# Tuning an antibody against a probable Fe(2+)-trafficking protein

The target is a probable Fe(2+)-trafficking protein from Betaproteobacteria: MGKMINCIKLGVESEGLDFPPVPGELGQKILDNVSKEAWQAWLKQQTMIINENRLNLSEEAARKYLRQQMEYYFFAGK

The starting binder is an antibody Fv, numbered sequentially along each chain: VH: EVQLVESGGGLVQPGGSLRLSCAASEFTISDYDMSWVRQAPGKGLEWVSVIGKKDWTYYADSVKGRFTISRDSSKNTLYLQMNSLRAEDTAVYYCARSITDGNLDYWGQGTLVTVSS VL: DIQMTQPPSPLFASVGDRVTITCRASQSIDDYLAWYQQKPGKAPKLLIYKASTLQSGVPSRFSGSGSETEFTLTISSLQPDDFATYYCQQGFPLPATFGQGTKVEIK

Folding the sequences together gives this model.
């Protein structure tokens, strides 16, 4: 059961995640600023990125690339 | 030097309750993720629960709904409230500190909980 | 949940031996892997984190390697103080899980 947070992606107050979805400081930043709804939207986007770039998730480089895309998606804005 | 000291262990009957304490020194407990890990006599390590620096919590399935992790920043102390205790909960309980990534860099000496009729 | 598997215990060795302990994760955990040493009646002690980074104060004869699903703790020249049980642990994702431990015993 997630706390209500001000979602940086959706721009409205919404239910947040119950715990950090990735390790480290980035995980806490996401917990504080990204709603469950926005996180689910990212997972769909991640799937498209994986397929379009034919990423092999067993490789460190692919996981690093996805991490960078996630940070851009939530925090770089546009 | 970082120190963690557990207390509150003892003998308790099945269905009973017990609260463990872990007093921290040389660091501020609210600046870290804090975990409980247990070890049944003669067995391996089993992770029990974590509380994050912003008070998010997570529990092993074996204790979820029965155990509650918490901390009191004014006393620099971590707690584990254990309810509906079962024989399978018999173990030495350690508190441990992590920065991130779940690595447990400092451990207490442990406190024994025995659940037996 | 991620299962962490270590080889059967005990592992028999003599002082001076190069000792290698393996750990396998049931799915990729990148490098979020730690190693602990535990002696009877004592709390575990962190040796290695992030698969290969030596914790401060740990002797340099200990090293870690591996990533993804296969990890190794190596003791380059076993000392009398190194007879103990060694656990691997993945720390992310939650819940954290430990291997069952590998006890290093005198041959």
């Amino acid at each position: 059961m997630g706390k209500m947070i001000n979602c940086i992606k959706l721009g409205v107050e919404s239910e947040g995640l119950d715990f950090p979805p990735v390790p480290g400081e980035l995980g806490q930043k996401i917990l504080d600023n990204v709603s469950k709804e926005a996180w689910q939207a990212w997972l769909k986007q991640q799937t498209m990125i994986i397929n379009e770039n034919r990423l092999n998730l067993s490789e460190e480089a692919a996981r690093k690339y996805l991490r960078q895309q996630m940070e851009y998606y939530f925090f770089a804005g546009k | 030097e970082v120190q963690l000291v557990e207390s509150g262990g003892g003998l308790v009957q099945p269905g009973g309750s017990l609260r463990l304490s872990c007093a921290a020194s040389e660091f501020t407990i609210s600046d870290y993720d804090m975990s409980w890990v247990r070890q049944a006599p003669g067995k391996g390590l089993e992770w029990v629960s974590v509380i994050g620096k912003k008070d998010w919590t997570y529990y092993a399935d074996s204790v979820k709904g029965r155990f509650t992790i918490s901390r009191d920043s004014s006393k620099n102390t971590l707690y584990l409230q254990m309810n509906s205790l079962r024989a399978e909960d018999t173990a030495v309980y350690y508190c441990a500190r992590s920065i991130t990534d779940g690595n447990l860099d400092y451990w207490g000496q442990g406190t024994l909980v025995t659940v037996s009729s | 949940d991620i299962q962490m598997t270590q080889p059967p215990s005990p592992l028999f060795a003599s002082v001076g031996d190069r000792v290698t302990i393996t750990c396998r994760a049931s799915q990729s955990i990148d490098d979020y892997l730690a190693w602990y040493q535990q002696k009877p009646g004592k709390a575990p002690k962190l040796l290695i984190y992030k698969a290969s980074t030596l914790q401060s104060g740990v002797p340099s004869r200990f090293s870690g390697s591996g990533s993804e699903t296969e990890f190794t703790l190596t003791i380059s020249s076993l000392q009398p103080d190194d007879f103990a049980t060694y656990y691997c642990q993945q720390g992310f994702p939650l819940p954290a899980t430990f291997g069952q431990g590998t006890k290093v015993e005198i041959k």

The site centers on a largely nonpolar target loop running Phe19, Pro20, Pro21, Val22, Pro23, Gly24. Heavy-chain Trp56 and Tyr58 meet its Phe19 end, while light-chain Tyr32 and Phe92 lie against Pro23. On one flank, a target helix presents Gln28, Leu31 and Asp32 to CDR-H2. On the other, target Arg63 pairs with light-chain Asp30 and Glu68.

All structures and binding effects here are computed predictions, not laboratory measurements.

## 1. Light-chain F92D and A96L

Light-chain F92D with A96L is predicted to impair binding relative to the start. In CDR-L3, Phe92 covers target Pro21, Val22 and Pro23, whereas Ala96 has no consistent contact. The variant cannot be placed reliably, but a carboxylate is probably a poor substitute on that nonpolar patch. Neither swap is kept.

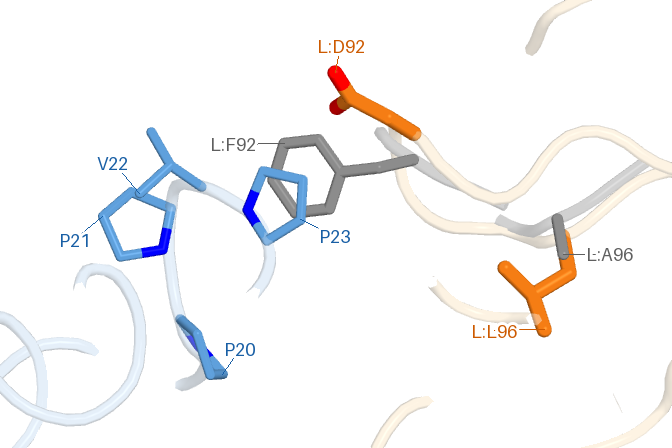
Light-chain F92D and A96L near target Pro20 to Pro23, with old side chains gray, new ones orange and target residues blue. Here and below, any dashes link polar atoms that lie close in one sampled model; a bond that most other predictions lack is treated as absent in the text.

## 2. Heavy-chain K54R and G102R, light-chain L94F

Heavy-chain K54R and G102R plus light-chain L94F come out ahead in the prediction. Heavy-chain Arg54 retains the lysine's salt bridge to target Asp32 and leans on that residue instead of Gln28. In CDR-H3, where glycine had no lasting contact, Arg102 hydrogen-bonds to the backbone of target Pro20 and Val22 and rests on Pro23. Arginine suits a proline-rich loop, whose carbonyls can accept its hydrogen bonds.

Light-chain Phe94 packs against target Phe19, which leucine only grazed. Heavy-chain Thr100 also gains a backbone hydrogen bond to target Gly24, while light-chain Phe92 lets go of Pro21. The credit cannot be divided, and all three swaps enter the best design so far.

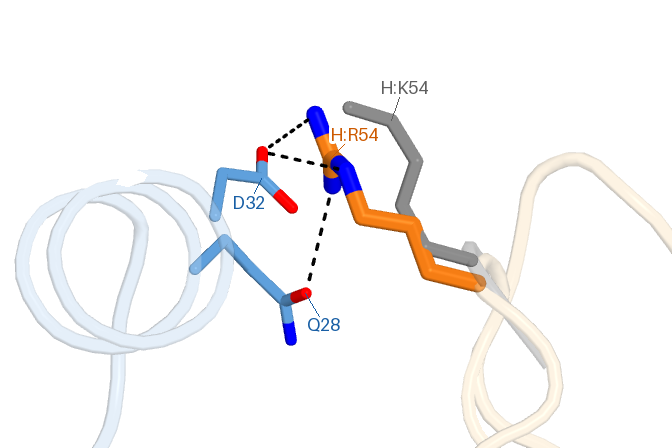
Heavy-chain K54R beside target Gln28 and Asp32.

## 3. Heavy-chain W56S, light-chain F92Y

Combining heavy-chain W56S with light-chain F92Y is predicted to destabilize the complex. The tryptophan spans target Phe19, Pro20 and Leu31, and the phenylalanine touches Val22 and Pro23. Serine is presumably too small to replace an indole, though without a dependable pose the tyrosine's hydroxyl remains a suspect too. Both are dropped.

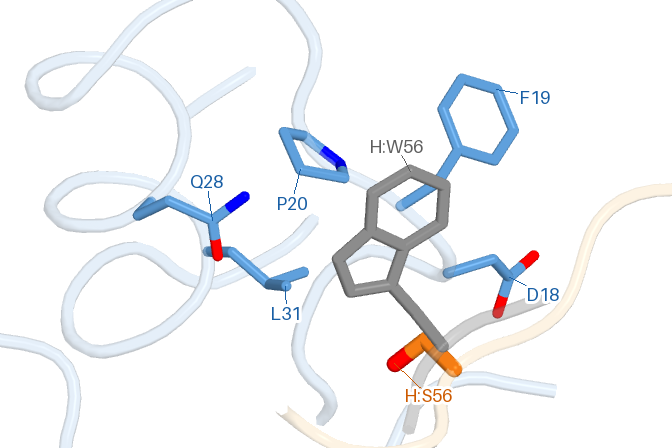
Heavy-chain W56S overlaid on the earlier pose, near target Phe19, Pro20 and Leu31.

## 4. Heavy-chain Y58D and T100D

Heavy-chain Y58D and T100D come out far behind in the prediction and are discarded. Beforehand, Tyr58 sits against target Phe19, and Thr100 lies on target Gly24, bonded backbone to backbone. No trustworthy pose emerges afterward. A likely cost is stripping water from two new charges with no positive partner at either spot.

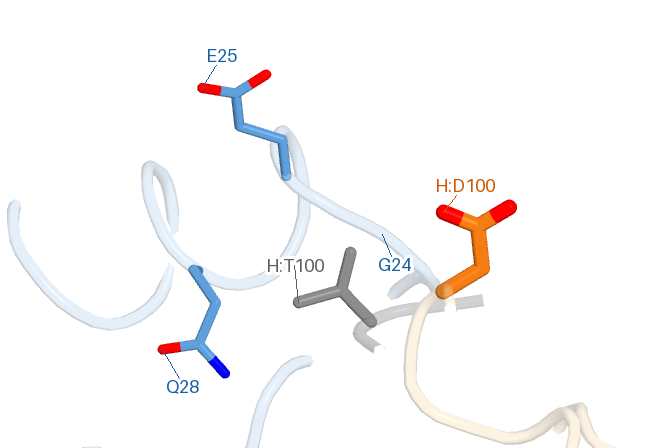
Heavy-chain T100D with target Gly24, Glu25 and Gln28.

## 5. Heavy-chain W56F, light-chain F92I

Heavy-chain W56F with light-chain F92I is predicted to impair binding severely. Both positions stay hydrophobic, yet phenylalanine offers target Phe19, Pro20 and Leu31 a smaller ring, and isoleucine offers Val22 and Pro23 no flat face. The new geometry is uncertain, but size and shape seem to matter at one or both positions. The original residues stay.

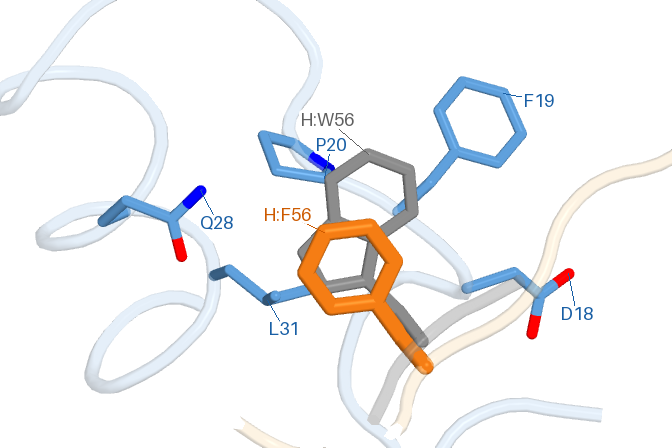
Heavy-chain W56F superimposed on the earlier pose, beside target Phe19, Pro20 and Leu31.

## 6. Heavy-chain K53N, I99N and T100I, light-chain S28H

Together, heavy-chain K53N, I99N and T100I and light-chain S28H are predicted to improve binding. On the heavy chain, Asn53 hydrogen-bonds to target Gln28, where lysine simply packed. Ile100 preserves the backbone bond to target Gly24 and extends its packing to Glu25, while position 99 has no steady partner before or after. Heavy-chain Arg54 takes over from Trp56 against target Leu31.

Light-chain His28 settles against target Arg63, which serine only brushed. Several small gains in fit may be adding up, and all four swaps carry forward.

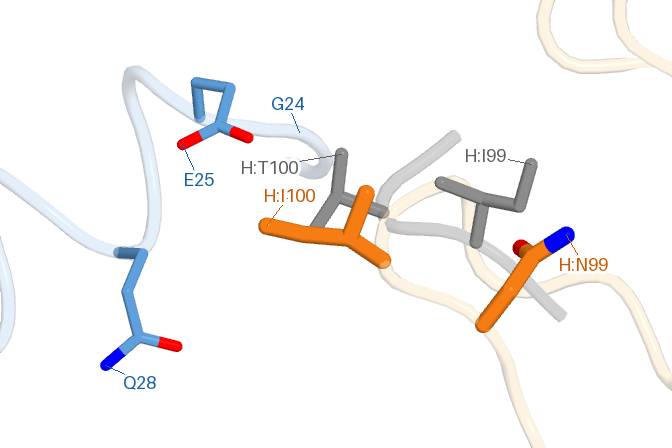
Heavy-chain T100I and I99N near target Gly24, Glu25 and Gln28.

## 7. Heavy-chain R54Y, light-chain F94G

Heavy-chain R54Y plus light-chain F94G is predicted to destabilize the complex greatly. The arginine, despite sitting near positively charged target Lys3, touches Leu31 and forms a salt bridge with Asp32. Tyrosine cannot supply that charge, and glycine leaves no side chain for target Phe19. Either loss could be responsible, as the variant has no convincing pose. Neither swap is retained.

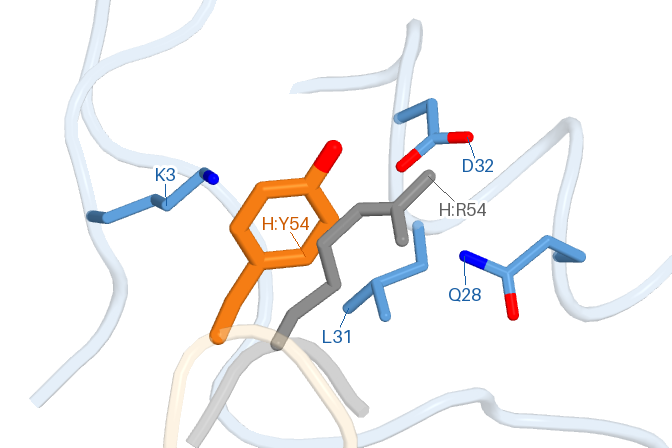
Heavy-chain R54Y laid onto the earlier pose, with target Lys3, Gln28, Leu31 and Asp32.

## 8. Heavy-chain Y58F, light-chain Y32S

With heavy-chain Y58F and light-chain Y32S, the prediction falls far behind the best design so far. Heavy-chain Phe58 still meets target Phe19, but light-chain Ser32 loses the tyrosine's hold on Pro23. Aromatic faces stack well on proline, so the missing ring is the likelier cause, although this step does not isolate it. Both tyrosines remain.

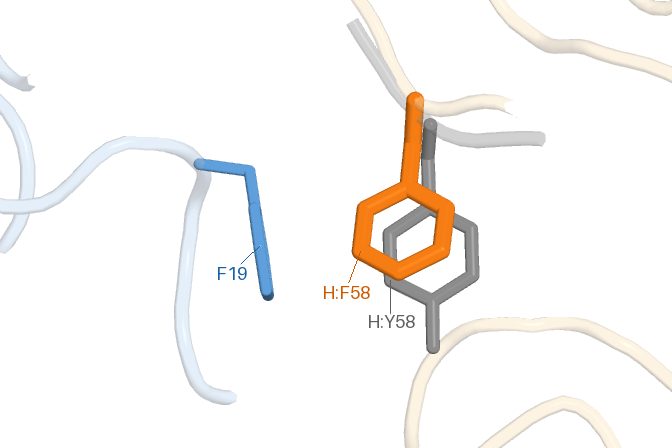
Heavy-chain Y58F next to target Phe19.

## 9. Light-chain H28S and Y32W

Light-chain H28S and Y32W leave predicted binding about level. Tryptophan covers target Pro23 as tyrosine did. Serine only skims target Arg63, which now packs against light-chain Glu68. Position 32 apparently accepts a larger ring, unless the two swaps offset each other. The best design so far is unchanged.

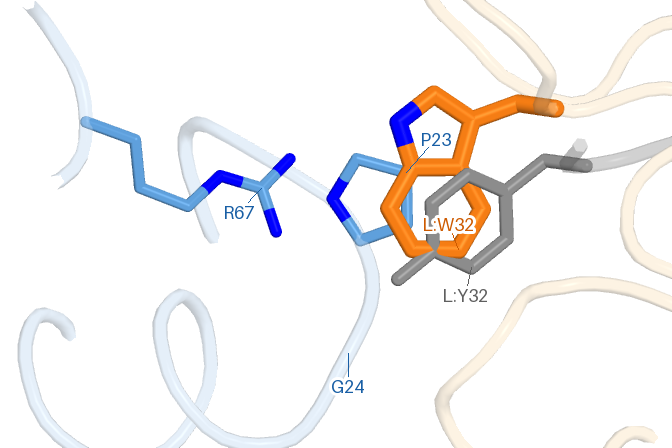
Light-chain Y32W with target Pro23, Gly24 and Arg67.

## 10. Heavy-chain N103Y, light-chain P93T

Heavy-chain N103Y with light-chain P93T is predicted to stabilize the complex, and both swaps are adopted. Neither position touches the target consistently, before or after, so contacts do not explain the gain. They adjoin binding residues in CDR-H3 and CDR-L3, which makes an effect on loop shape conceivable.

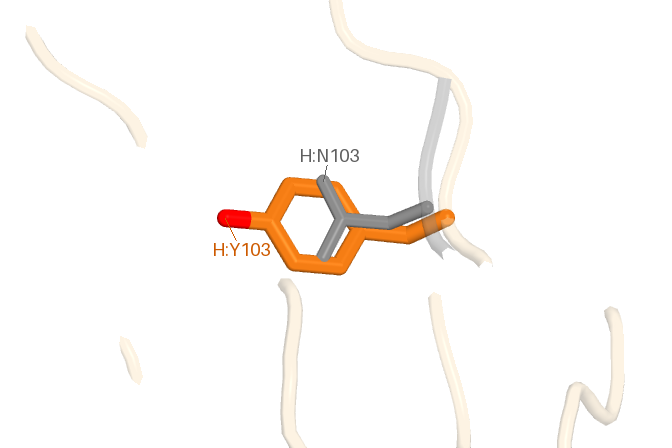
Heavy-chain N103Y, with no target residue near enough to draw.

## 11. Heavy-chain R102G, light-chain F92R

Heavy-chain R102G and light-chain F92R are predicted to impair binding sharply. Glycine gives up the hydrogen bonds to target Pro20 and Val22 and the packing on Pro23, and light-chain Arg92 hardly reaches the Pro23 ring that phenylalanine covered. Heavy-chain Ile100 also loses target Gly24 and Gln28, backbone bond included, suggesting that these neighboring contacts support one another. The pair is rejected.

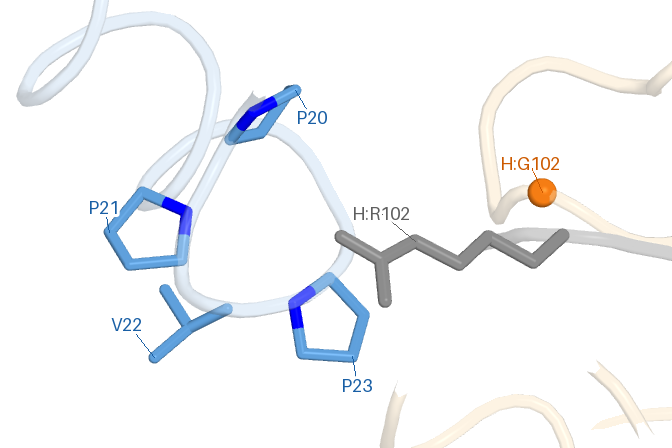
Heavy-chain R102G alongside target Pro20 to Pro23.

## 12. Heavy-chain R102Y, light-chain Y32F

Pairing heavy-chain R102Y with light-chain Y32F comes out far behind in the prediction. Both new rings still contact target Pro23, but the arginine's bonds to the Pro20 and Val22 backbone vanish. Light-chain Phe92 also slips off Pro23, and heavy-chain Arg54 off Leu31. Packing probably cannot replace those hydrogen bonds, though the lost light-chain hydroxyl may contribute. Both swaps are set aside.

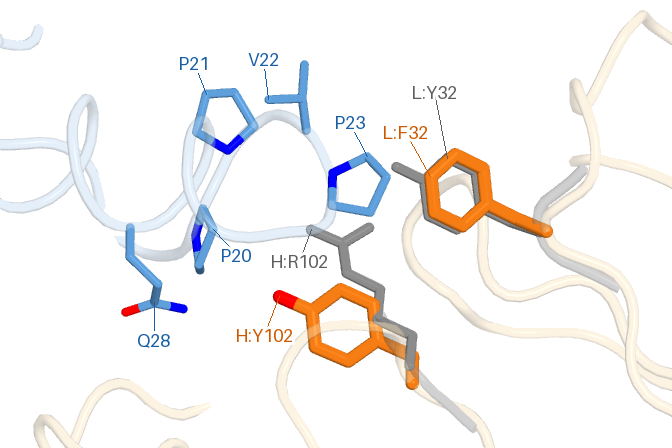
Heavy-chain R102Y and light-chain Y32F around target Pro20 to Pro23 and Gln28.

## 13. Heavy-chain D101Y and R102M

Heavy-chain D101Y with R102M is predicted to destabilize the complex strongly, so neither is kept. Tyr101 lies against target Pro23 and Gly24, where aspartate merely grazed Gly24. However, Met102 holds none of the arginine's contacts, and light-chain Phe92 again loses Pro23. Methionine is long but lacks side-chain hydrogen-bond donors, which points once more to the guanidinium group.

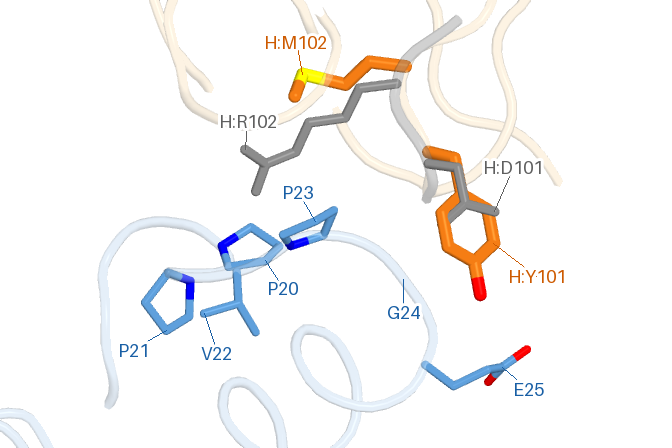
Heavy-chain R102M and D101Y beside target Pro20 to Glu25.

## 14. Heavy-chain N53D and R54S, light-chain D30Y

Heavy-chain N53D and R54S with light-chain D30Y are predicted to impair binding substantially. By now, heavy-chain Asn53 and light-chain Asp30 make only glancing contact with target Gln28 and Arg63, respectively, while heavy-chain Arg54 engages Leu31 and Asp32. The variant's placement is unresolved, but removing a salt bridge and adding an acid near target Asp32 is plausibly costly. All three are dropped.

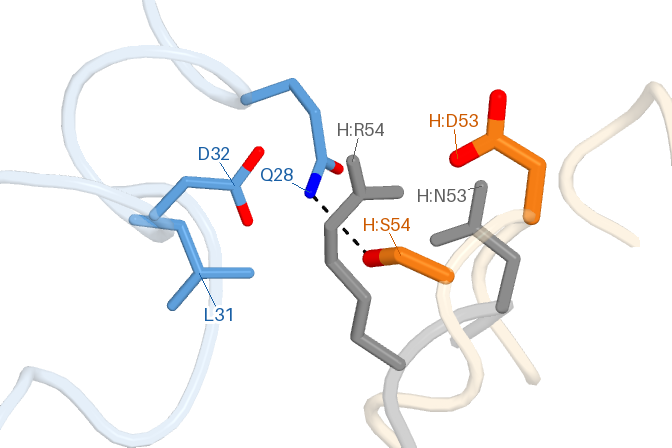
Heavy-chain R54S and N53D near target Gln28, Leu31 and Asp32.

## 15. Heavy-chain R54L, I100F and D101S

Heavy-chain R54L, I100F and D101S land far behind in the prediction and are not adopted. Leucine cannot pair with the charge of target Asp32, and phenylalanine may crowd the spot where isoleucine fits against Gly24, Glu25 and Gln28. Heavy-chain Asp101 has little contact to lose. With no reliable pose, these explanations stay tentative.

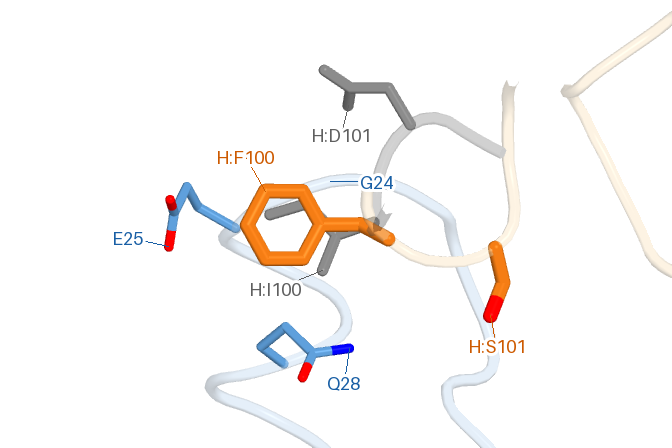
Heavy-chain I100F and D101S overlaid on the earlier pose, with target Gly24, Glu25 and Gln28.

## The resulting design and what this target wants

The overall best combines steps 2, 6 and 10. It comes out far ahead of the start in the prediction, with moderate confidence in its modelled interface.

Its sequence is: VH: EVQLVESGGGLVQPGGSLRLSCAASEFTISDYDMSWVRQAPGKGLEWVSVIGNRDWTYYADSVKGRFTISRDSSKNTLYLQMNSLRAEDTAVYYCARSNIDRYLDYWGQGTLVTVSS VL: DIQMTQPPSPLFASVGDRVTITCRASQHIDDYLAWYQQKPGKAPKLLIYKASTLQSGVPSRFSGSGSETEFTLTISSLQPDDFATYYCQQGFTFPATFGQGTKVEIK

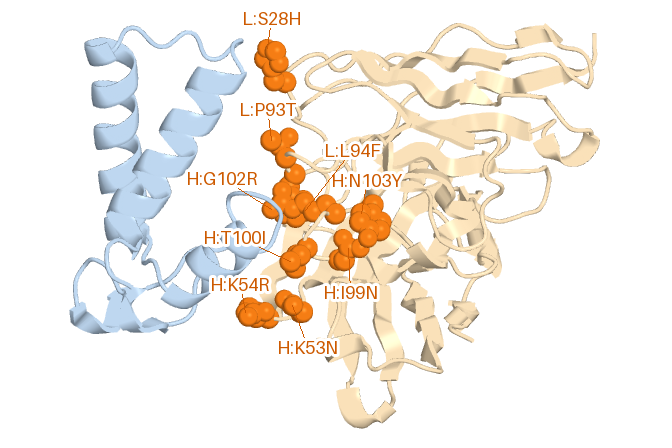
The final complex, with the target pale blue, the binder pale orange and side chains changed from the start as orange spheres.

The predictions favor aromatic cover at both ends of the target loop: heavy-chain Trp56 and Tyr58 and light-chain Phe94 around Phe19, and light-chain Tyr32 (perhaps tryptophan) and Phe92 on Pro23. Between them, they favor heavy-chain Arg102 donating hydrogen bonds to the loop backbone, with heavy-chain Ile100 bonded through its own backbone to Gly24. On the flanks they favor complementary charges, with heavy-chain Arg54 facing target Asp32 and light-chain Glu68 facing target Arg63.

They disfavor shrinking those rings, putting acids against the nonpolar loop, and replacing either arginine with a neutral residue, even a bulky one. Because every step combines swaps, these preferences are inferences, best supported where different replacements agree, as at heavy-chain positions 54 and 102.